A protein surface crowded with charges poses a chemical problem: its side chains are well solvated, and a binder must compensate for the water it displaces. The site considered here, on a type III secretion protein from Gammaproteobacteria, is mostly helical and mixes glutamates and lysines with a few hydrophobic side chains. The binder is a nanobody of 123 residues. Every structure and effect described here is predicted, and none rests on a measurement.

Target sequence: MTDEKLIKTLADIGFMASSVGMSKHAFGIFSALESARPDSVLPTLGFALTFINKKMNQEALEILHKEAIPKDPDNPTVKAFIGMALMMEGRNMEGEDYLTTANKEGDEETSTMAKELLKNIRKG

Starting nanobody: QVQLQESGGGLVQAGGSLRLSCTTSGRTISDLNVSWFRQAPGEEREFVGAISKSGDSTDYADSVKGRFTISRDNAKNTFYLQMNSLKTEDTAVYYCAAIYFKSDVPEELYRYWGQGTQVTVSS

Predicted starting complex, target first:
Amino acid sequence: MTDEKLIKTLADIGFMASSVGMSKHAFGIFSALESARPDSVLPTLGFALTFINKKMNQEALEILHKEAIPKDPDNPTVKAFIGMALMMEGRNMEGEDYLTTANKEGDEETSTMAKELLKNIRKG
Amino acid sequence: QVQLQESGGGLVQAGGSLRLSCTTSGRTISDLNVSWFRQAPGEEREFVGAISKSGDSTDYADSVKGRFTISRDNAKNTFYLQMNSLKTEDTAVYYCAAIYFKSDVPEELYRYWGQGTQVTVSS
């Protein structure tokens, strides 16, 4: 409990590292988080984002479905990441289903991400 | 969901041979690409060799080429590292690591790692 703010901050740093292409550092951070919180879905999301940023979308989908879903089956953020990976693979119709659910059920941060990704799918 | 377990390490005299095994659980190995790494005391972990998920492609570090062979047995969910003509500089902890689908992946992107098995080569 007292460490939850630290875990969130470290996860945010890991996501930032992934977003700027610092994949080694991102994986290192998420590996440490996984050791500290083995039941948390956050490290799996971090690994998945890093795979997506490296254009390894199949690897991201595999761990999202086989690791993240079992840890937290109805998590809207997990669905948003699945939708993102599907969209990046060009599987837009499947991705839209996940992103629509994430937009409806997610917190502000998740819903904002899902809305932006949905705009990209729905352009035209 | 994929767990890797190395075995077969131990003490061996220089010039001898060992075969390490890396057994997977949780999923079949048909979609896994596997690499072996090793880490000597006080040194950074180094690449040893890799085998593609198809088994058609292998790659080896120059220091072990011709002496080490990687193979896979999908029926047993097991990968092997056959080490021949062992030298004292081969002393290290050996790790297997795996990732689904993509075979040309930097070490830091391997998702699944074993705990390591010690190989000690005495002179």

Residues are numbered sequentially along each chain, not by an antibody scheme. At the start, most contacts come from the nanobody's third binding loop, CDR3. Its Ile99, Tyr100 and Phe101 lie against the target around Glu59 and Glu62, and its Arg111 forms salt bridges with target Glu34 and Glu67. Each variant is made from, and compared with, the best design so far, called the template. All mutations are in the binder.

Arg27→His/Leu109→Val is likely, relative to the template, detrimental to binding the target. In the template, Arg27 of CDR1 pairs with target Glu62, although it sits near the like charge of Lys66, and Leu109 of CDR3 rests on target Phe27 and Lys54. The variant has no reliably modelled pose. Losing the charge or shortening the hydrophobic side chain could each be responsible, and the starting design remains the template.

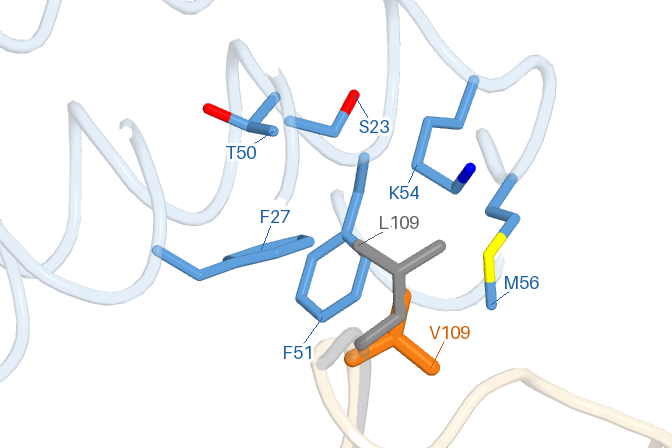
Leu109→Val, with the old side chain in gray, the new one in orange, and target residues including Phe27, Phe51, Lys54 and Met56 in blue. In every panel, a dashed line is a polar contact in that particular model; the text counts only contacts that most of the models share.

Lys102→Ala/Val105→Ser seems to diminish predicted affinity. Both original CDR3 residues touch Met56, in a target loop, and the backbone of Lys102 hydrogen-bonds to target Glu59. The smaller replacements plausibly offer the methionine less nonpolar surface, but the variant's placement is uncertain, and the pair is not kept.

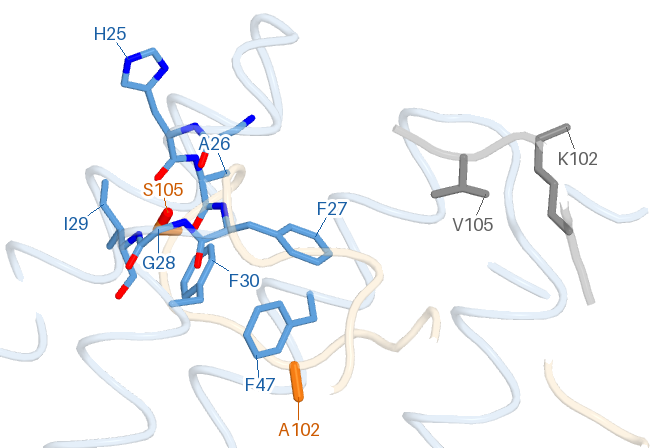
Lys102→Ala/Val105→Ser, with the variant laid onto the template's pose and target residues including Lys24, Phe27, Phe30 and Phe47 drawn.

For Leu109→Asn, predicted binding improves relative to the template. Where leucine leaned on target Phe27 and Lys54, asparagine hydrogen-bonds to Lys54 and touches Met56. An amide can engage the lysine's charged tip, as a hydrocarbon cannot, which may explain the gain. The wider interface also shifts: binder Asp31 reaches target Lys66 and the Tyr100 backbone bonds to target Glu59, while binder Ile99, Phe101 and Lys102 give up some packing. This variant becomes the template.

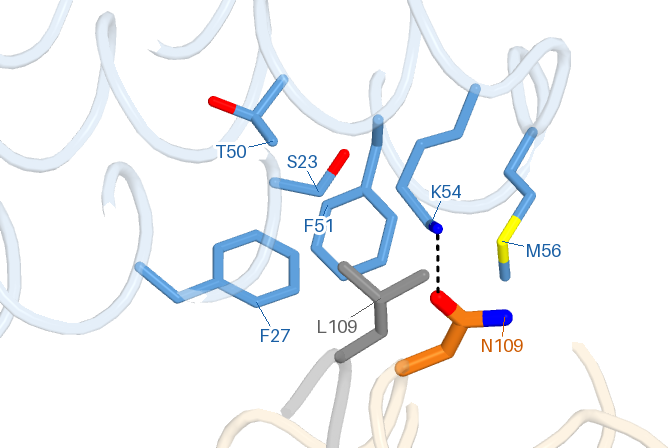
Leu109→Asn among target residues including Phe27, Phe51, Lys54 and Met56.

Asp104→Gln likely disfavors complex formation in the model. Neither side chain at this CDR3 position makes a lasting contact with the target, but the neighboring Val105 loses its hold on target Met56. The effect is probably indirect, through the shape of the loop. Asp104 stays.

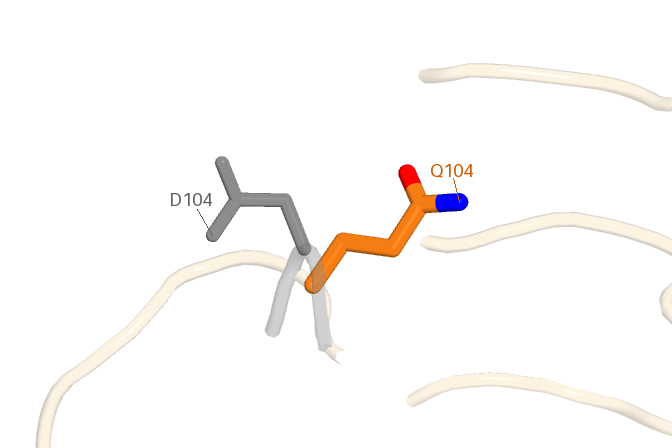
Asp104→Gln, with no target residue close enough to be drawn.

The interaction made by the Tyr100→Phe variant is predicted to lose much strength against the template. Tyr100 lies among target Glu59, Glu62, Ile63, Lys66 and Glu67, with a backbone hydrogen bond to Glu59 and a side-chain hydrogen bond to Glu67. Phenylalanine lacks only the hydroxyl, yet no convincing complex emerges. This suggests that the bond from hydroxyl to carboxylate helps fix the loop in place.

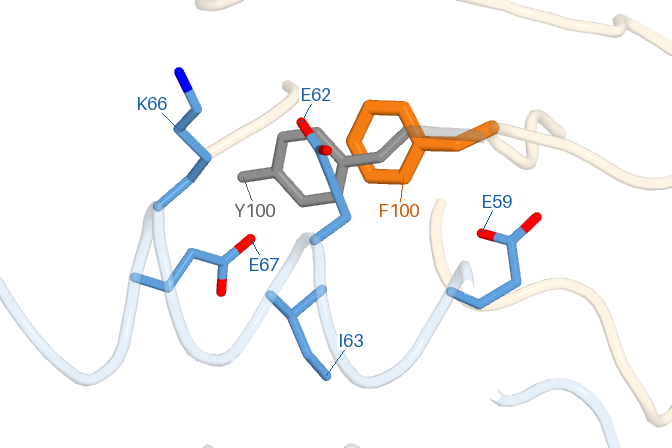
Tyr100→Phe beside target Glu59, Glu62, Ile63, Lys66 and Glu67.

Tyr100→Asn is expected to be strongly detrimental to binding, relative to the template. Again the model finds no dependable arrangement. Asparagine can donate a hydrogen bond, but it is probably too short to reach target Glu67 or to replace the ring's packing. Together, the two substitutions imply that both ring and hydroxyl matter, and tyrosine is retained.

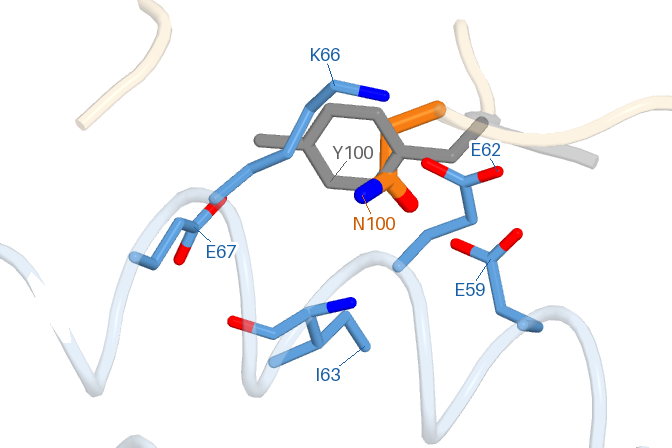
Tyr100→Asn, laid onto the template's pose, with target Glu59, Glu62, Ile63, Lys66 and Glu67.

Ile99→Arg seems to diminish computed affinity sharply. Ile99 rests against target Glu59, so a positive charge might look attractive, but the variant cannot be placed with confidence. A nearby carboxylate does not guarantee a salt bridge, and a long, charged side chain may not fit where a compact, branched one does. The template is unchanged.

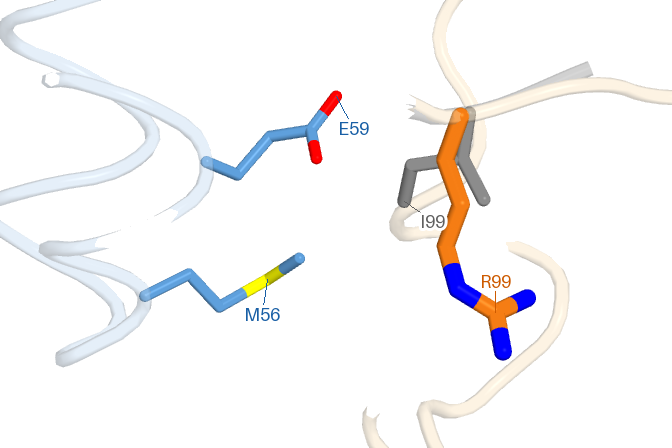
Ile99→Arg near target Met56 and Glu59.

With Phe101→Ala, modelled binding improves relative to the template. Alanine preserves both the packing against target Gln58 and Glu59 and the backbone hydrogen bond to Glu59, while binder Arg111 gains contact with target Ile63. The ring thus appears dispensable, and removing it may let the loop settle more closely. Ala101 joins Asn109 in the template.

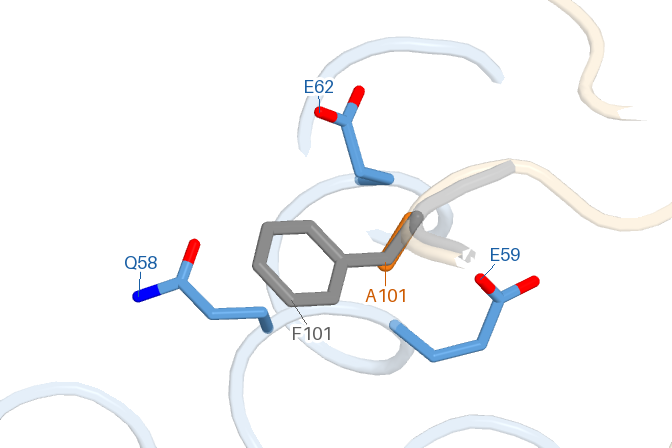
Phe101→Ala beside target Gln58, Glu59 and Glu62.

Val105→Ser, now made alone, is predicted to disfavor complex formation. Valine sits against target Met56, whereas serine only grazes it. A methionine side chain is largely nonpolar, so a small hydroxyl-bearing residue is presumably a poorer partner. Valine is kept.

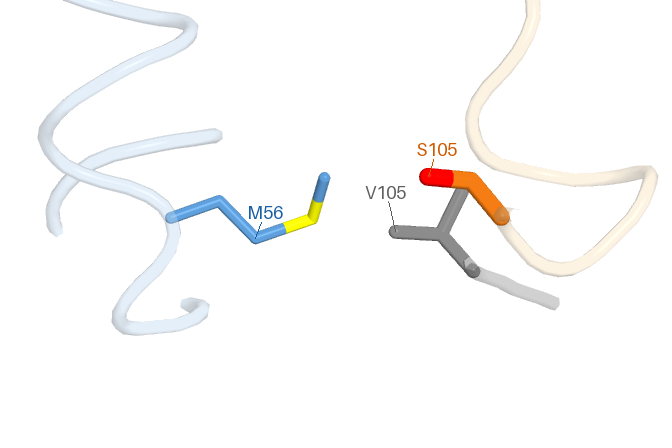
Val105→Ser next to target Met56.

The modelled interaction of the Ala101→Arg variant loses a great deal of strength against the template. Arginine keeps alanine's contacts and adds packing on target Glu62, and binder Asp31 gains a salt bridge to target Lys66. However, the template's salt bridge between binder Lys53 and target Glu62 disappears. Arginine may crowd out or repel that lysine, at a cost the new contacts do not repay. Alanine stays.

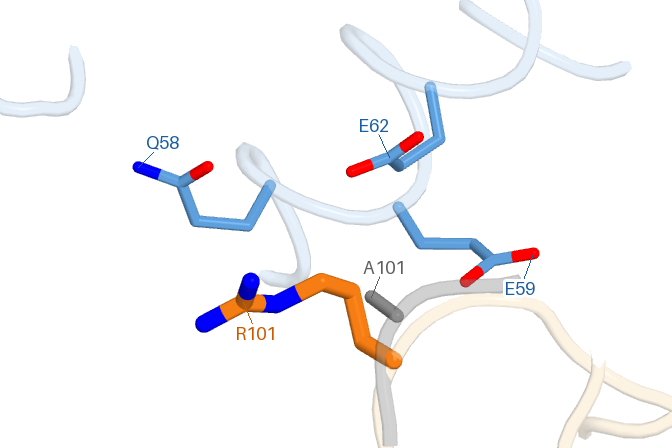
Ala101→Arg beside target Gln58, Glu59 and Glu62.

Val34→Met/Asp104→Gln is likely detrimental to binding, as computed against the template. Neither position, the first in CDR1 and the second in CDR3, steadily touches the target before or after mutation. Even so, binder Val105 loses target Met56, and binder Arg111 loses target Ile63. The first loss echoes Asp104→Gln alone, but the part played by Met34 cannot be separated. Neither mutation is carried forward.

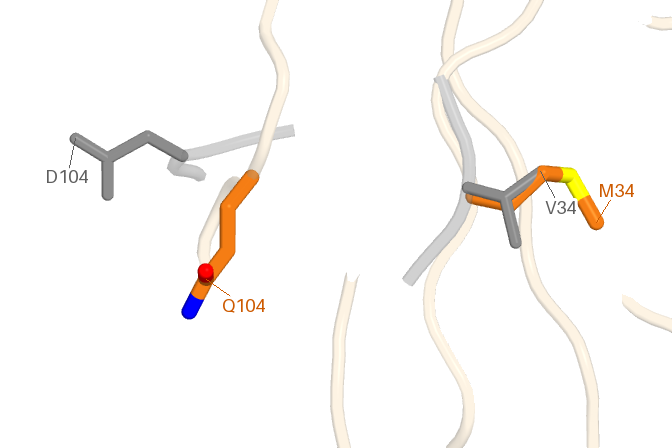
Val34→Met/Asp104→Gln, with no target residue near enough to be shown.

Lys53→His seems to diminish predicted affinity greatly. Lys53, in CDR2, supplies the salt bridge to target Glu62, and with histidine there the binder has no well-defined position. Being shorter and mostly uncharged at neutral pH, histidine probably cannot sustain the pair. This agrees with the loss of the same bridge in Ala101→Arg, and lysine is retained.

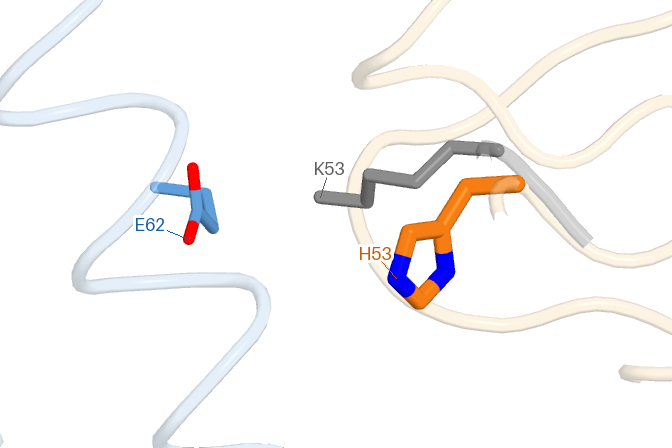
Lys53→His near target Glu62.

For Asp31→Glu/Tyr112→Phe, computed binding improves relative to the template. In CDR1, Asp31 only touches target Lys66, while glutamate, one methylene longer, adds a salt bridge to it. In CDR3, Phe112 gives up tyrosine's hydrogen bond to target Glu67 and scarcely meets that residue. Binder Asn109 also gains packing against target Phe51. The new ion pair is a plausible source of the gain, but neither mutation is tested alone, so neither can be credited. Both enter the template.

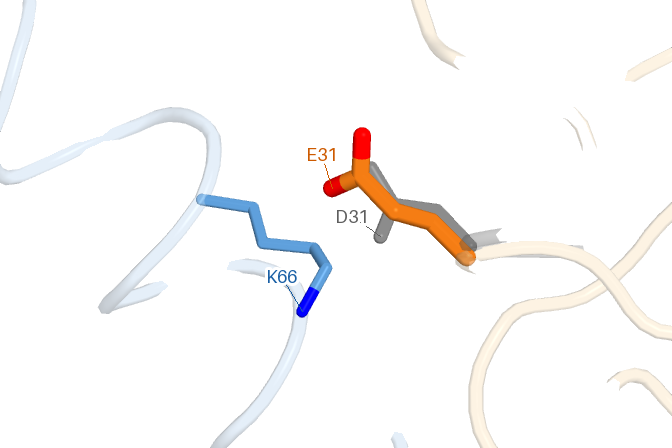
Asp31→Glu beside target Lys66.

Ile29→Phe/Asp104→Gln is expected to disfavor complex formation. Position 29 in CDR1, like position 104, has no persistent target contact with either side chain. Elsewhere, binder Gln1 gains contact with target Glu34, but binder Arg27 loses its packing on target Lys66 and its hydrogen bond to that residue's backbone, and the bridge from binder Lys53 to target Glu62 breaks. Altered loop shapes may be the cause, and the pair is dropped.

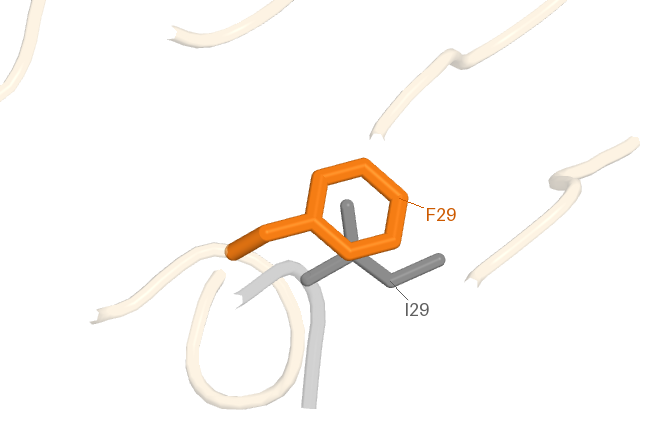
Ile29→Phe, with no target residue within drawing range.

The interaction made by the Ala101→Gly variant is predicted to be far weaker than the template's. Alanine contacts target Gln58 and Glu59, whereas the glycine variant yields no trustworthy pose. Glycine removes the methyl group and frees the backbone, which could unsettle the hydrogen bond to Glu59. Alanine's advantage over phenylalanine and arginine therefore does not mean that smaller is always better.

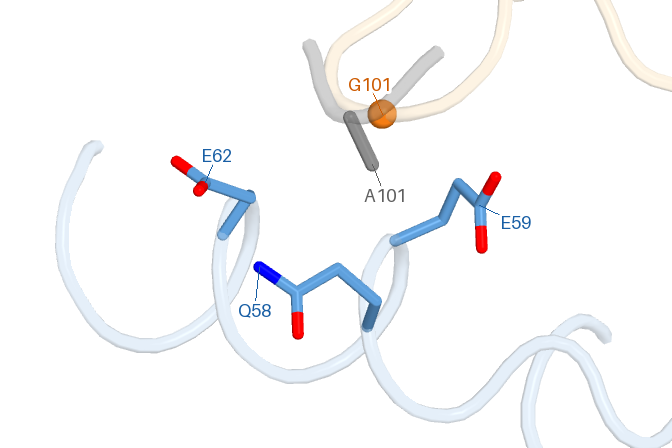
Ala101→Gly beside target Gln58, Glu59 and Glu62.

The best design overall carries Asp31→Glu/Phe101→Ala/Leu109→Asn/Tyr112→Phe. It is predicted to bind far better than the starting nanobody, and its interface is modelled with confidence.

Final sequence: QVQLQESGGGLVQAGGSLRLSCTTSGRTISELNVSWFRQAPGEEREFVGAISKSGDSTDYADSVKGRFTISRDNAKNTFYLQMNSLKTEDTAVYYCAAIYAKSDVPEENYRFWGQGTQVTVSS

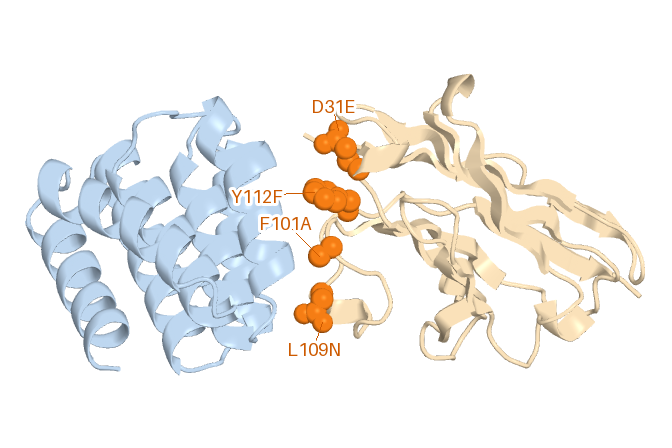
The whole final complex, with the target in pale blue, the binder in pale orange, and the side chains that differ from the start as orange spheres.

On this target, the predictions favor a binder whose CDR3 fits closely along the helical stretch from Gln58 to Glu67. The core of that fit is a compact hydrophobic residue at binder position 99, a tyrosine at 100 that offers both ring and hydroxyl, and an alanine at 101. Nearby, a nonpolar Val105 covers target Met56, and a polar Asn109 hydrogen-bonds to target Lys54.

Around this core, the predictions favor complementary charges with enough reach: binder Lys53 for target Glu62 and, less certainly, binder Glu31 for target Lys66. In the final model, binder Glu108 also pairs with target Lys54, and binder Arg111 with target Glu34 and Glu67, though neither position is varied. The hydroxyl at binder position 112 appears expendable, at least alongside Glu31. The predictions argue against phenylalanine or asparagine at 100, arginine at 99 or 101, glycine at 101, serine at 105 and histidine at 53. They also argue against glutamine at 104, where a residue with no steady target contact of its own seems to support its neighbor's.